Designing a minibinder against a MerR family regulator

The target was a MerR family transcriptional regulator from Actinomycetes.

Target sequence: MRIGDLARQTGVSVRSLRYYEQQGLLASTRSAGGQREYPAAAVDRVIRIQEMFAAGVPSRVLAELLPCIHDTDGSPNATATPWLTETLTAERDRIDAAIKDLHRTRALLDEVIGTAQGTQGAQRAQDTATLASEANSERR

Starting binder: MKREELDQARKELIRDLGNIASLYKKNHERLGTSAEAVIKNVSELAEFQVKENPELEPYAAELMEIFRDFIEDFEAANQ

This is the structural model for those sequences.
Amino acid sequence: MRIGDLARQTGVSVRSLRYYEQQGLLASTRSAGGQREYPAAAVDRVIRIQEMFAAGVPSRVLAELLPCIHDTDGSPNATATPWLTETLTAERDRIDAAIKDLHRTRALLDEVIGTAQGTQGAQRAQDTATLASEANSERR
Amino acid sequence: MKREELDQARKELIRDLGNIASLYKKNHERLGTSAEAVIKNVSELAEFQVKENPELEPYAAELMEIFRDFIEDFEAANQ
Repeated sequence: MRIGDLARQTGVSVRSLRYYEQQGLLASTRSAGGQREYPAAAVDRVIRIQEMFAAGVPSRVLAELLPCIHDTDGSPNATATPWLTETLTAERDRIDAAIKDLHRTRALLDEVIGTAQGTQGAQRAQDTATLASEANSERR
Repeated sequence: MKREELDQARKELIRDLGNIASLYKKNHERLGTSAEAVIKNVSELAEFQVKENPELEPYAAELMEIFRDFIEDFEAANQ
């Protein structure tokens, strides 16, 4: 099918399909007349791209993941290799690290919010007492 | 760029971002999708379309703000 037919069947604009092609997520073949054509399976490929794109999978990760899965249901296929698995594992670890940093930030905000709610005087009195204690214990 | 082509590009960008927002909503309850990651993906797609059609830039910028607000409002309502 031509790119216009693919756009109609998927509900994705031609311009977005060209973006996916530029990112290496979607491929075309050439007809005898030199026109770009897409196989019927490209419909499922575009649907898979859209789902993972909306799930926040970066384009570069998706380009490496898509060859390793079946377009129809996203299950692993025979081309998943240990070498590619190492690359995808590294990206997962990078994402996990970012998640941990966000959790730490959120935990700090929760503490600040709790402190702000309790700042009517009791907490300032305690900070004053702590400073006084440290000043009294200074011997050098 | 011709006005008709720009109008069509604007309509298609709205449709594409709307489709992605709908999928984000569907996935959020199942997968815990990161709002920032989806916004980054959509921003990169919009930047590509602007490179192909520079006259789209002010519209794409406004639409990205609307998309970001939609995603962030949805996350706040689902906290």

All structures and binding effects described here were computed rather than measured.

Round 1 changed the starting binder, the first baseline, from E to D at position 12 and Q to E at position 49. Predicted affinity declined, and no reliable pose emerged. Binder E12 had formed a salt bridge with target R15, while binder Q49 had hydrogen-bonded to target S16. Shortening the acid or charging the amide could have disturbed this patch.

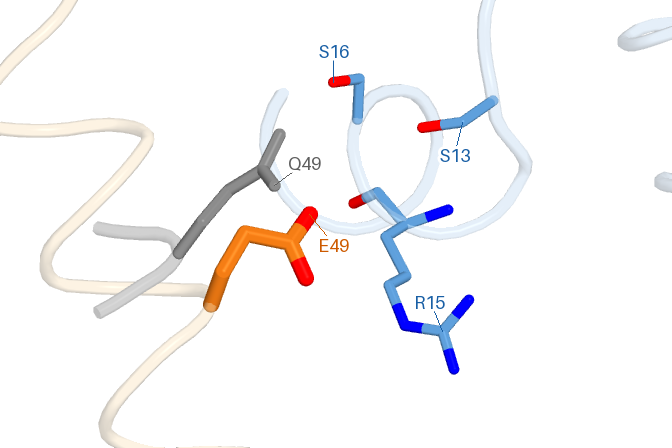
Q to E at position 49 near target S13, R15 and S16, with the old side chain gray, the new one orange and target residues blue. Only one of the repeated predictions is pictured each time, with dashes for its possible hydrogen bonds; a bond that most other predictions lack is treated as absent in the text.

Round 2 combined Y to M at position 24, N to V at 41 and V to Y at 42. The variant was predicted to be a far weaker binder and had no dependable pose. Binder Y24 and V42 had only grazed the target, but N41, in helix 2, had hydrogen-bonded to the backbone of target F53 and V57. Valine's side chain cannot do that, making it a plausible suspect.

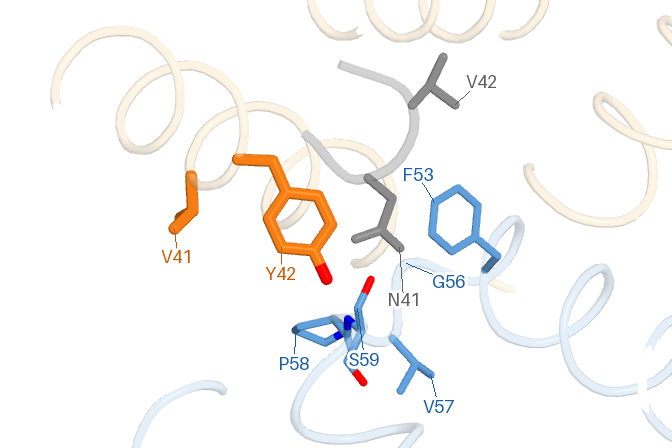
N to V at position 41 and V to Y at 42, overlaid on the earlier pose near target F53, G56 and V57.

Round 3 made L to F at position 45 and N to E at 53. The pair was predicted to bind better and became the baseline. Binder L45 had rested against target Y19, Y20 and F53, whereas the new ring met target S16 and Y19. Binder loop position 53, previously without a steady partner, gained a salt bridge to target R15. Either mutation might have helped.

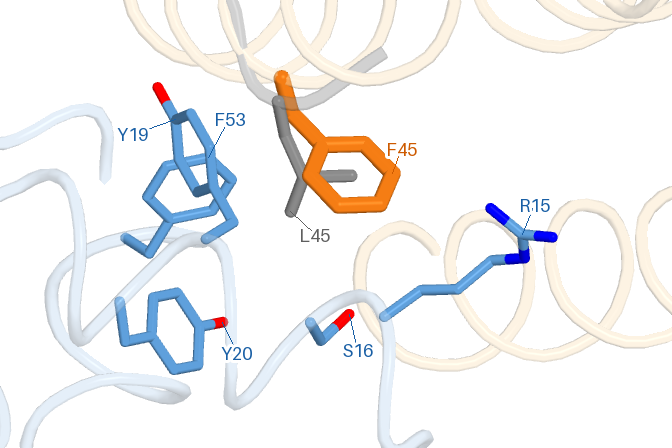
L to F at position 45 beside target S16, Y19, Y20 and F53.

Round 4 brought L to I at position 23, Y to R at 24 and F to L at 45. The prediction was a much worse binder, with no credible pose. Binder L23 had fitted against target Q50 and A54, and isoleucine's earlier branching may have spoiled that fit. Leucine at 45 had already supported a pose in the starting design, so it was a less obvious suspect.

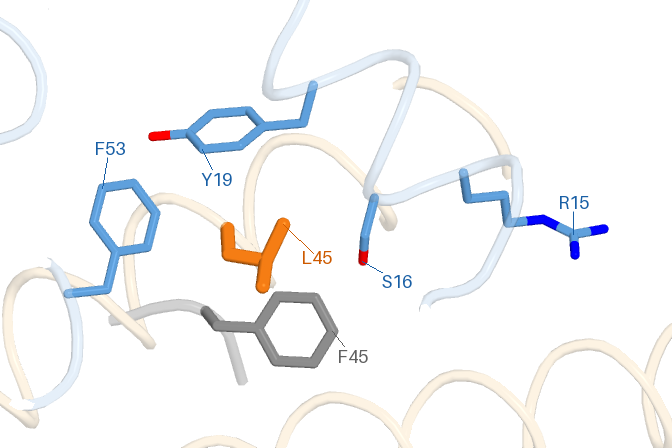
F to L at position 45 beside target S16, Y19 and F53.

Round 5 introduced A to E at position 9 and L to G at 23, both in helix 1. Together they impaired predicted binding. Binder E9 gained a salt bridge to target R15, but binder E12 lost its own. Glycine gave up leucine's contact with target Q50 and scarcely reached target A54. Exchanging salt bridges apparently did not pay for the lost packing.

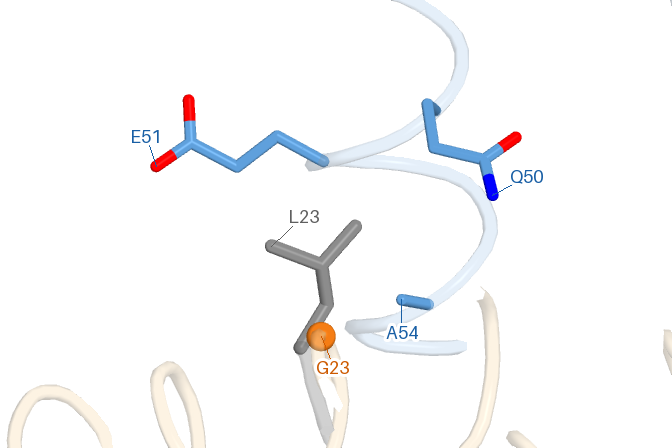
L to G at position 23 opposite target Q50, E51 and A54.

Round 6 paired I to H at position 20 with F to L at 48. Modelled binding fell sharply. Binder I20 had touched target F53 and A54, and histidine kept only F53. Binder L48 retained the contacts with target Y19 and Q22. A polar ring may have suited the nonpolar patch poorly, though the smaller residue at 48 could also have mattered.

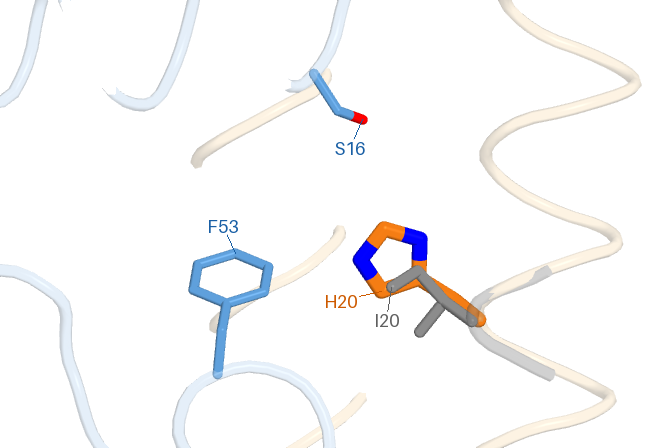
I to H at position 20 near target S16 and F53, with the old binder overlaid on the new pose.

Round 7 made I to L at position 20, N to A at 27 and Q to W at 49. Predicted affinity improved, and all three were carried forward. Binder L20 touched target F53 but not A54, keeping that site nonpolar. Binder A27 traded a hydrogen bond to the backbone of target E51 for packing on target A55. Binder W49 lay against target R15 in place of a hydrogen bond to it, a pairing that often suits aromatic rings and arginine.

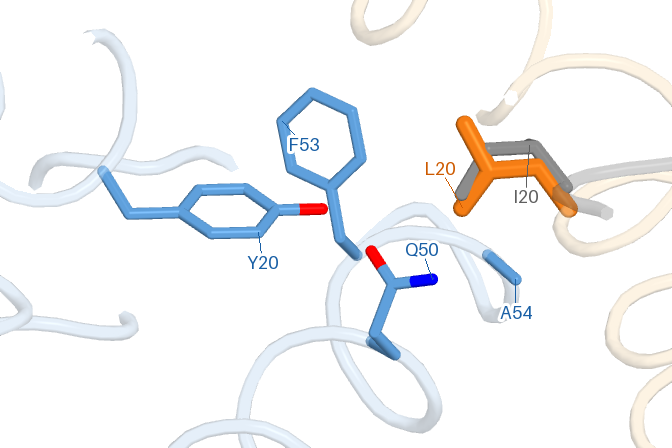
I to L at position 20 among target Y20, Q50, F53 and A54.

Round 8 changed only T to Q at position 33. The variant was expected to be much weaker, and its pose was uncertain. Binder T33, in the loop between helices 1 and 2, had nestled against target A55 and hydrogen-bonded to its backbone. The longer, more flexible glutamine probably could not reproduce that close fit.

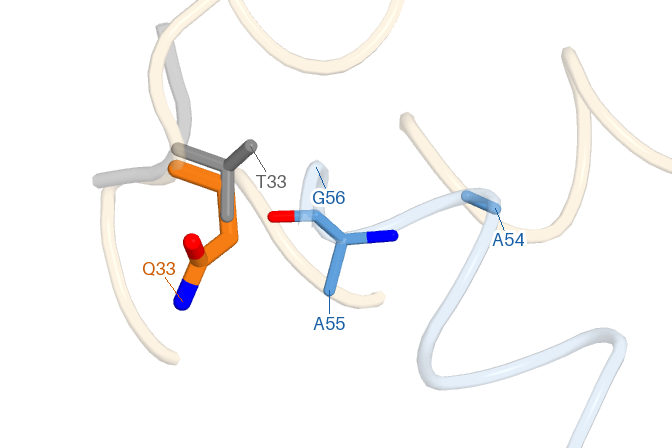
T to Q at position 33, overlaid on the earlier pose near target A54, A55 and G56.

Round 9 made W to G at position 49. It was predicted to bind far worse than the baseline. Glycine hardly reached target R15, and contacts gained elsewhere, including binder E53's salt bridge to that arginine, did not compensate. The result suggested that the large ring mattered, although glycine can also destabilize a helix.

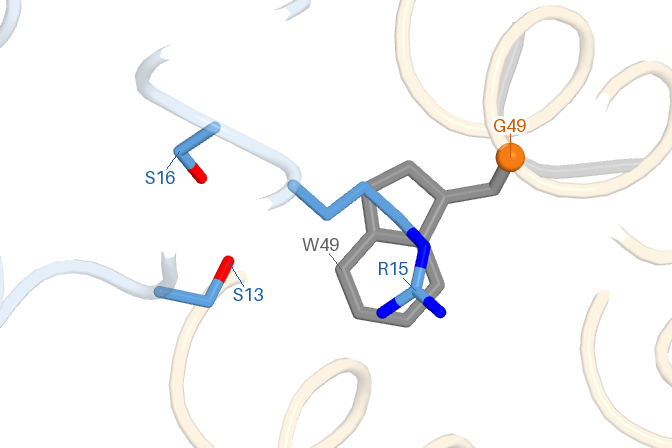
W to G at position 49 near target S13, R15 and S16.

Round 10 made F to W at position 45. This was predicted to be a better binder and became the baseline. Tryptophan preserved the packing on target Y19 and F53 and turned a simple contact with target S16 into a hydrogen bond. Its ring NH, which phenylalanine lacks, may explain the gain.

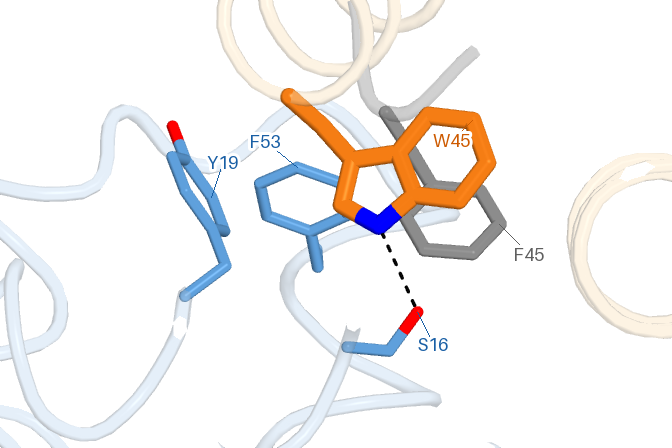
F to W at position 45 beside target S16, Y19 and F53.

Round 11 introduced K to M at position 25, in helix 1. Predicted binding was essentially unaltered, so the baseline stayed. Neither side chain had a lasting contact with the target.

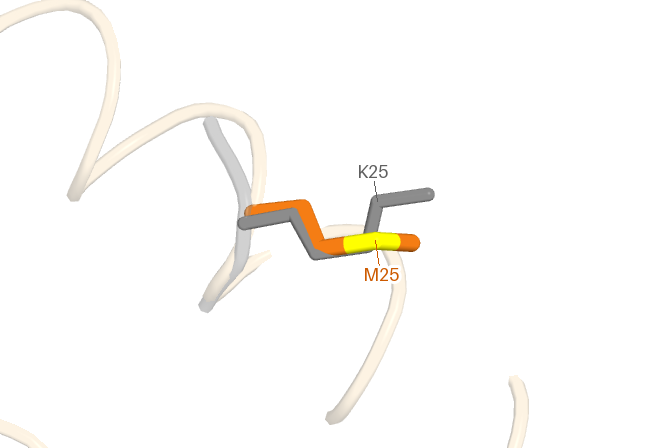
K to M at position 25, with no target residue close enough to draw.

Round 12 combined A to P at position 37 with W to L at 45. Modelled binding improved, and both were kept. Binder P37 sat against target G56 as alanine had, and proline may have steadied the start of helix 2. Binder L45 packed on target S16, Y19 and F53, while binder W49 picked up a hydrogen bond to S16. An aromatic ring at 45 thus seemed dispensable in this setting.

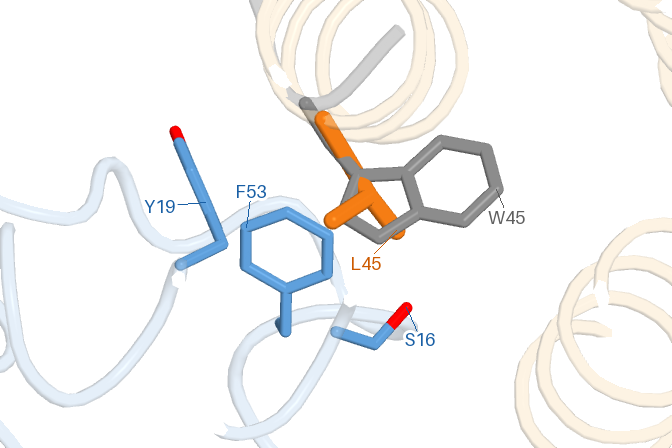
W to L at position 45 beside target S16, Y19 and F53.

Round 13 made N to V at position 41 and E to Y at 52. Predicted affinity dropped steeply, leaving no reliable pose. The mutations removed the amide that bonded to the backbone of target F53 and V57, and the acid that paired with target R18. Valine at 41 had again accompanied a large decline, but again not alone.

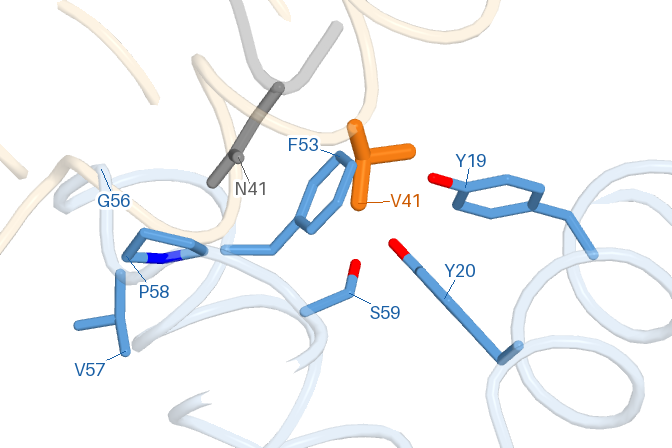
N to V at position 41, overlaid on the earlier pose near target F53, G56 and V57.

Round 14 brought A to L at position 9, R to A at 15 and Y to F at 24. The variant was predicted to be neither stronger nor weaker and was not kept. Binder positions 15 and 24 had been marginal contacts. Binder L9 now leaned on target R15, whose salt bridges shifted from binder E12 and E53 to E52. That arginine seemed to accept different acidic partners.

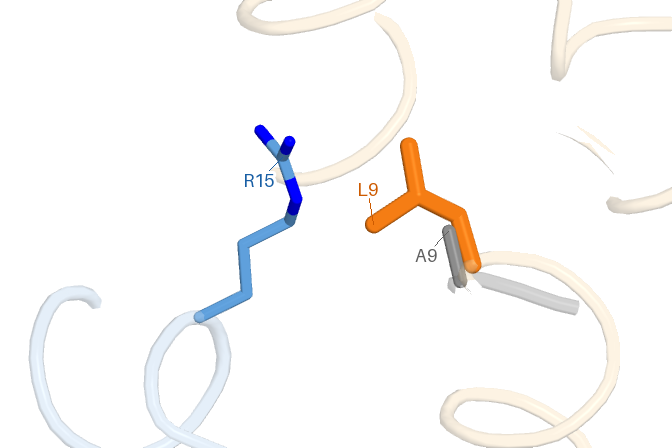
A to L at position 9 beside target R15.

Round 15 paired K to M at position 25 with M to L at 64, in helix 3. It was expected to bind about as well as the baseline, which stayed. Neither position engaged the target steadily, before or after.

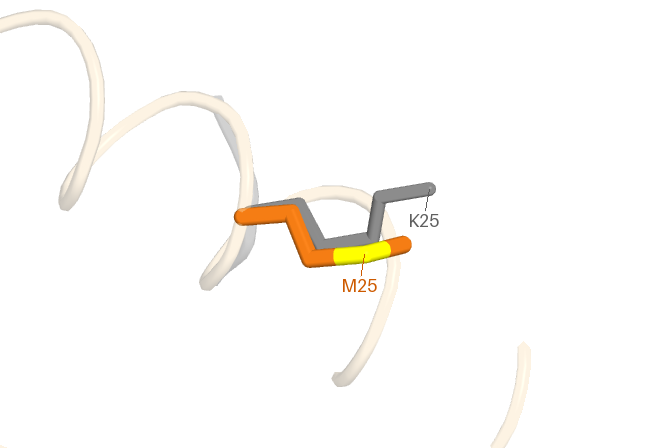
K to M at position 25, with no target residue within drawing range.

Round 16 made N to D at position 19, T to F at 33 and V to D at 38. The prediction was a far worse binder with no trustworthy pose. Binder N19 had hydrogen-bonded to the backbone of target G11, and aspartate lacks its donor group. Binder V38 had covered target A54, an unwelcoming place for a charge. Phenylalanine also put bulk at position 33, next to target A55. Any of these could have contributed.

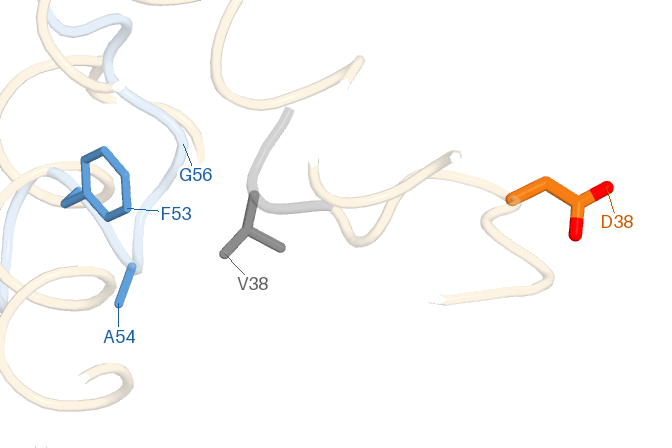
V to D at position 38, overlaid on the earlier pose near target F53, A54 and G56.

Round 17 introduced E to D at position 12 and E to L at 72. Predicted binding hardly moved, and neither was kept. Binder D12 touched target S13 instead of forming a salt bridge with target R15, while binder position 72 had no steady contact. This tolerance cast suspicion on the glutamate at 49 in round 1, although the baselines differed.

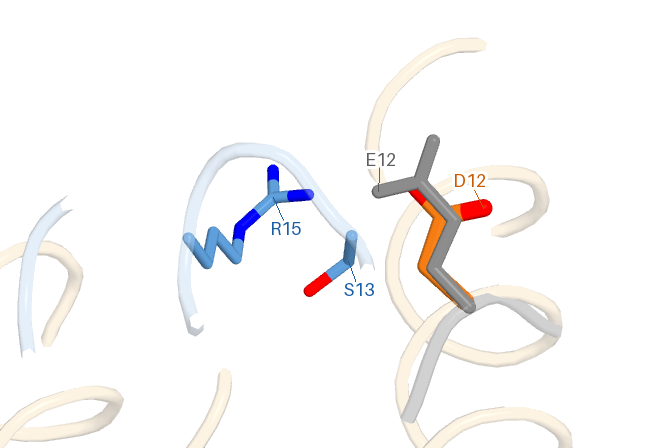
E to D at position 12 near target S13 and R15.

The best design came from round 12 and was predicted to bind far better than the start, with a confidently modelled interface. It differed from the start by L20, A27, P37, W49 and E53, position 45 having returned to leucine.

Final binder: MKREELDQARKELIRDLGNLASLYKKAHERLGTSAEPVIKNVSELAEFWVKEEPELEPYAAELMEIFRDFIEDFEAANQ

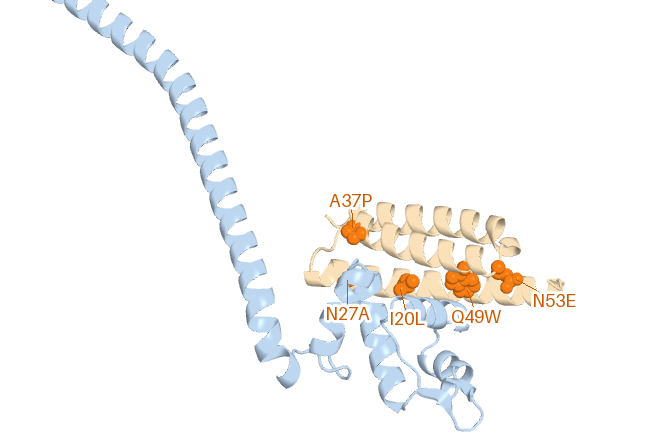
The final complex, with the target pale blue, the binder pale orange and side chains that differ from the start as orange spheres.

The predictions favored nonpolar binder residues over the target surface from Q50 to G56: leucines at 20 and 23, alanine at 27, proline at 37 and valine at 38. Binder position 45 suited a sizeable hydrophobic residue, aliphatic or aromatic, against target Y19 and F53, with binder F48 alongside. Tryptophan was favored at 49, against target R15.

They also favored keeping binder D16, N19 and N41 for hydrogen bonds, the compact T33 in the loop, and acids near target R15 and R18, though D16 was never varied and individual salt bridges to R15 appeared replaceable. The clearest things to avoid were glycine at 49 and glutamine at 33, each tested alone. Combined mutations also argued against valine at 41, glycine at 23, and polar or charged residues at 20 and 38.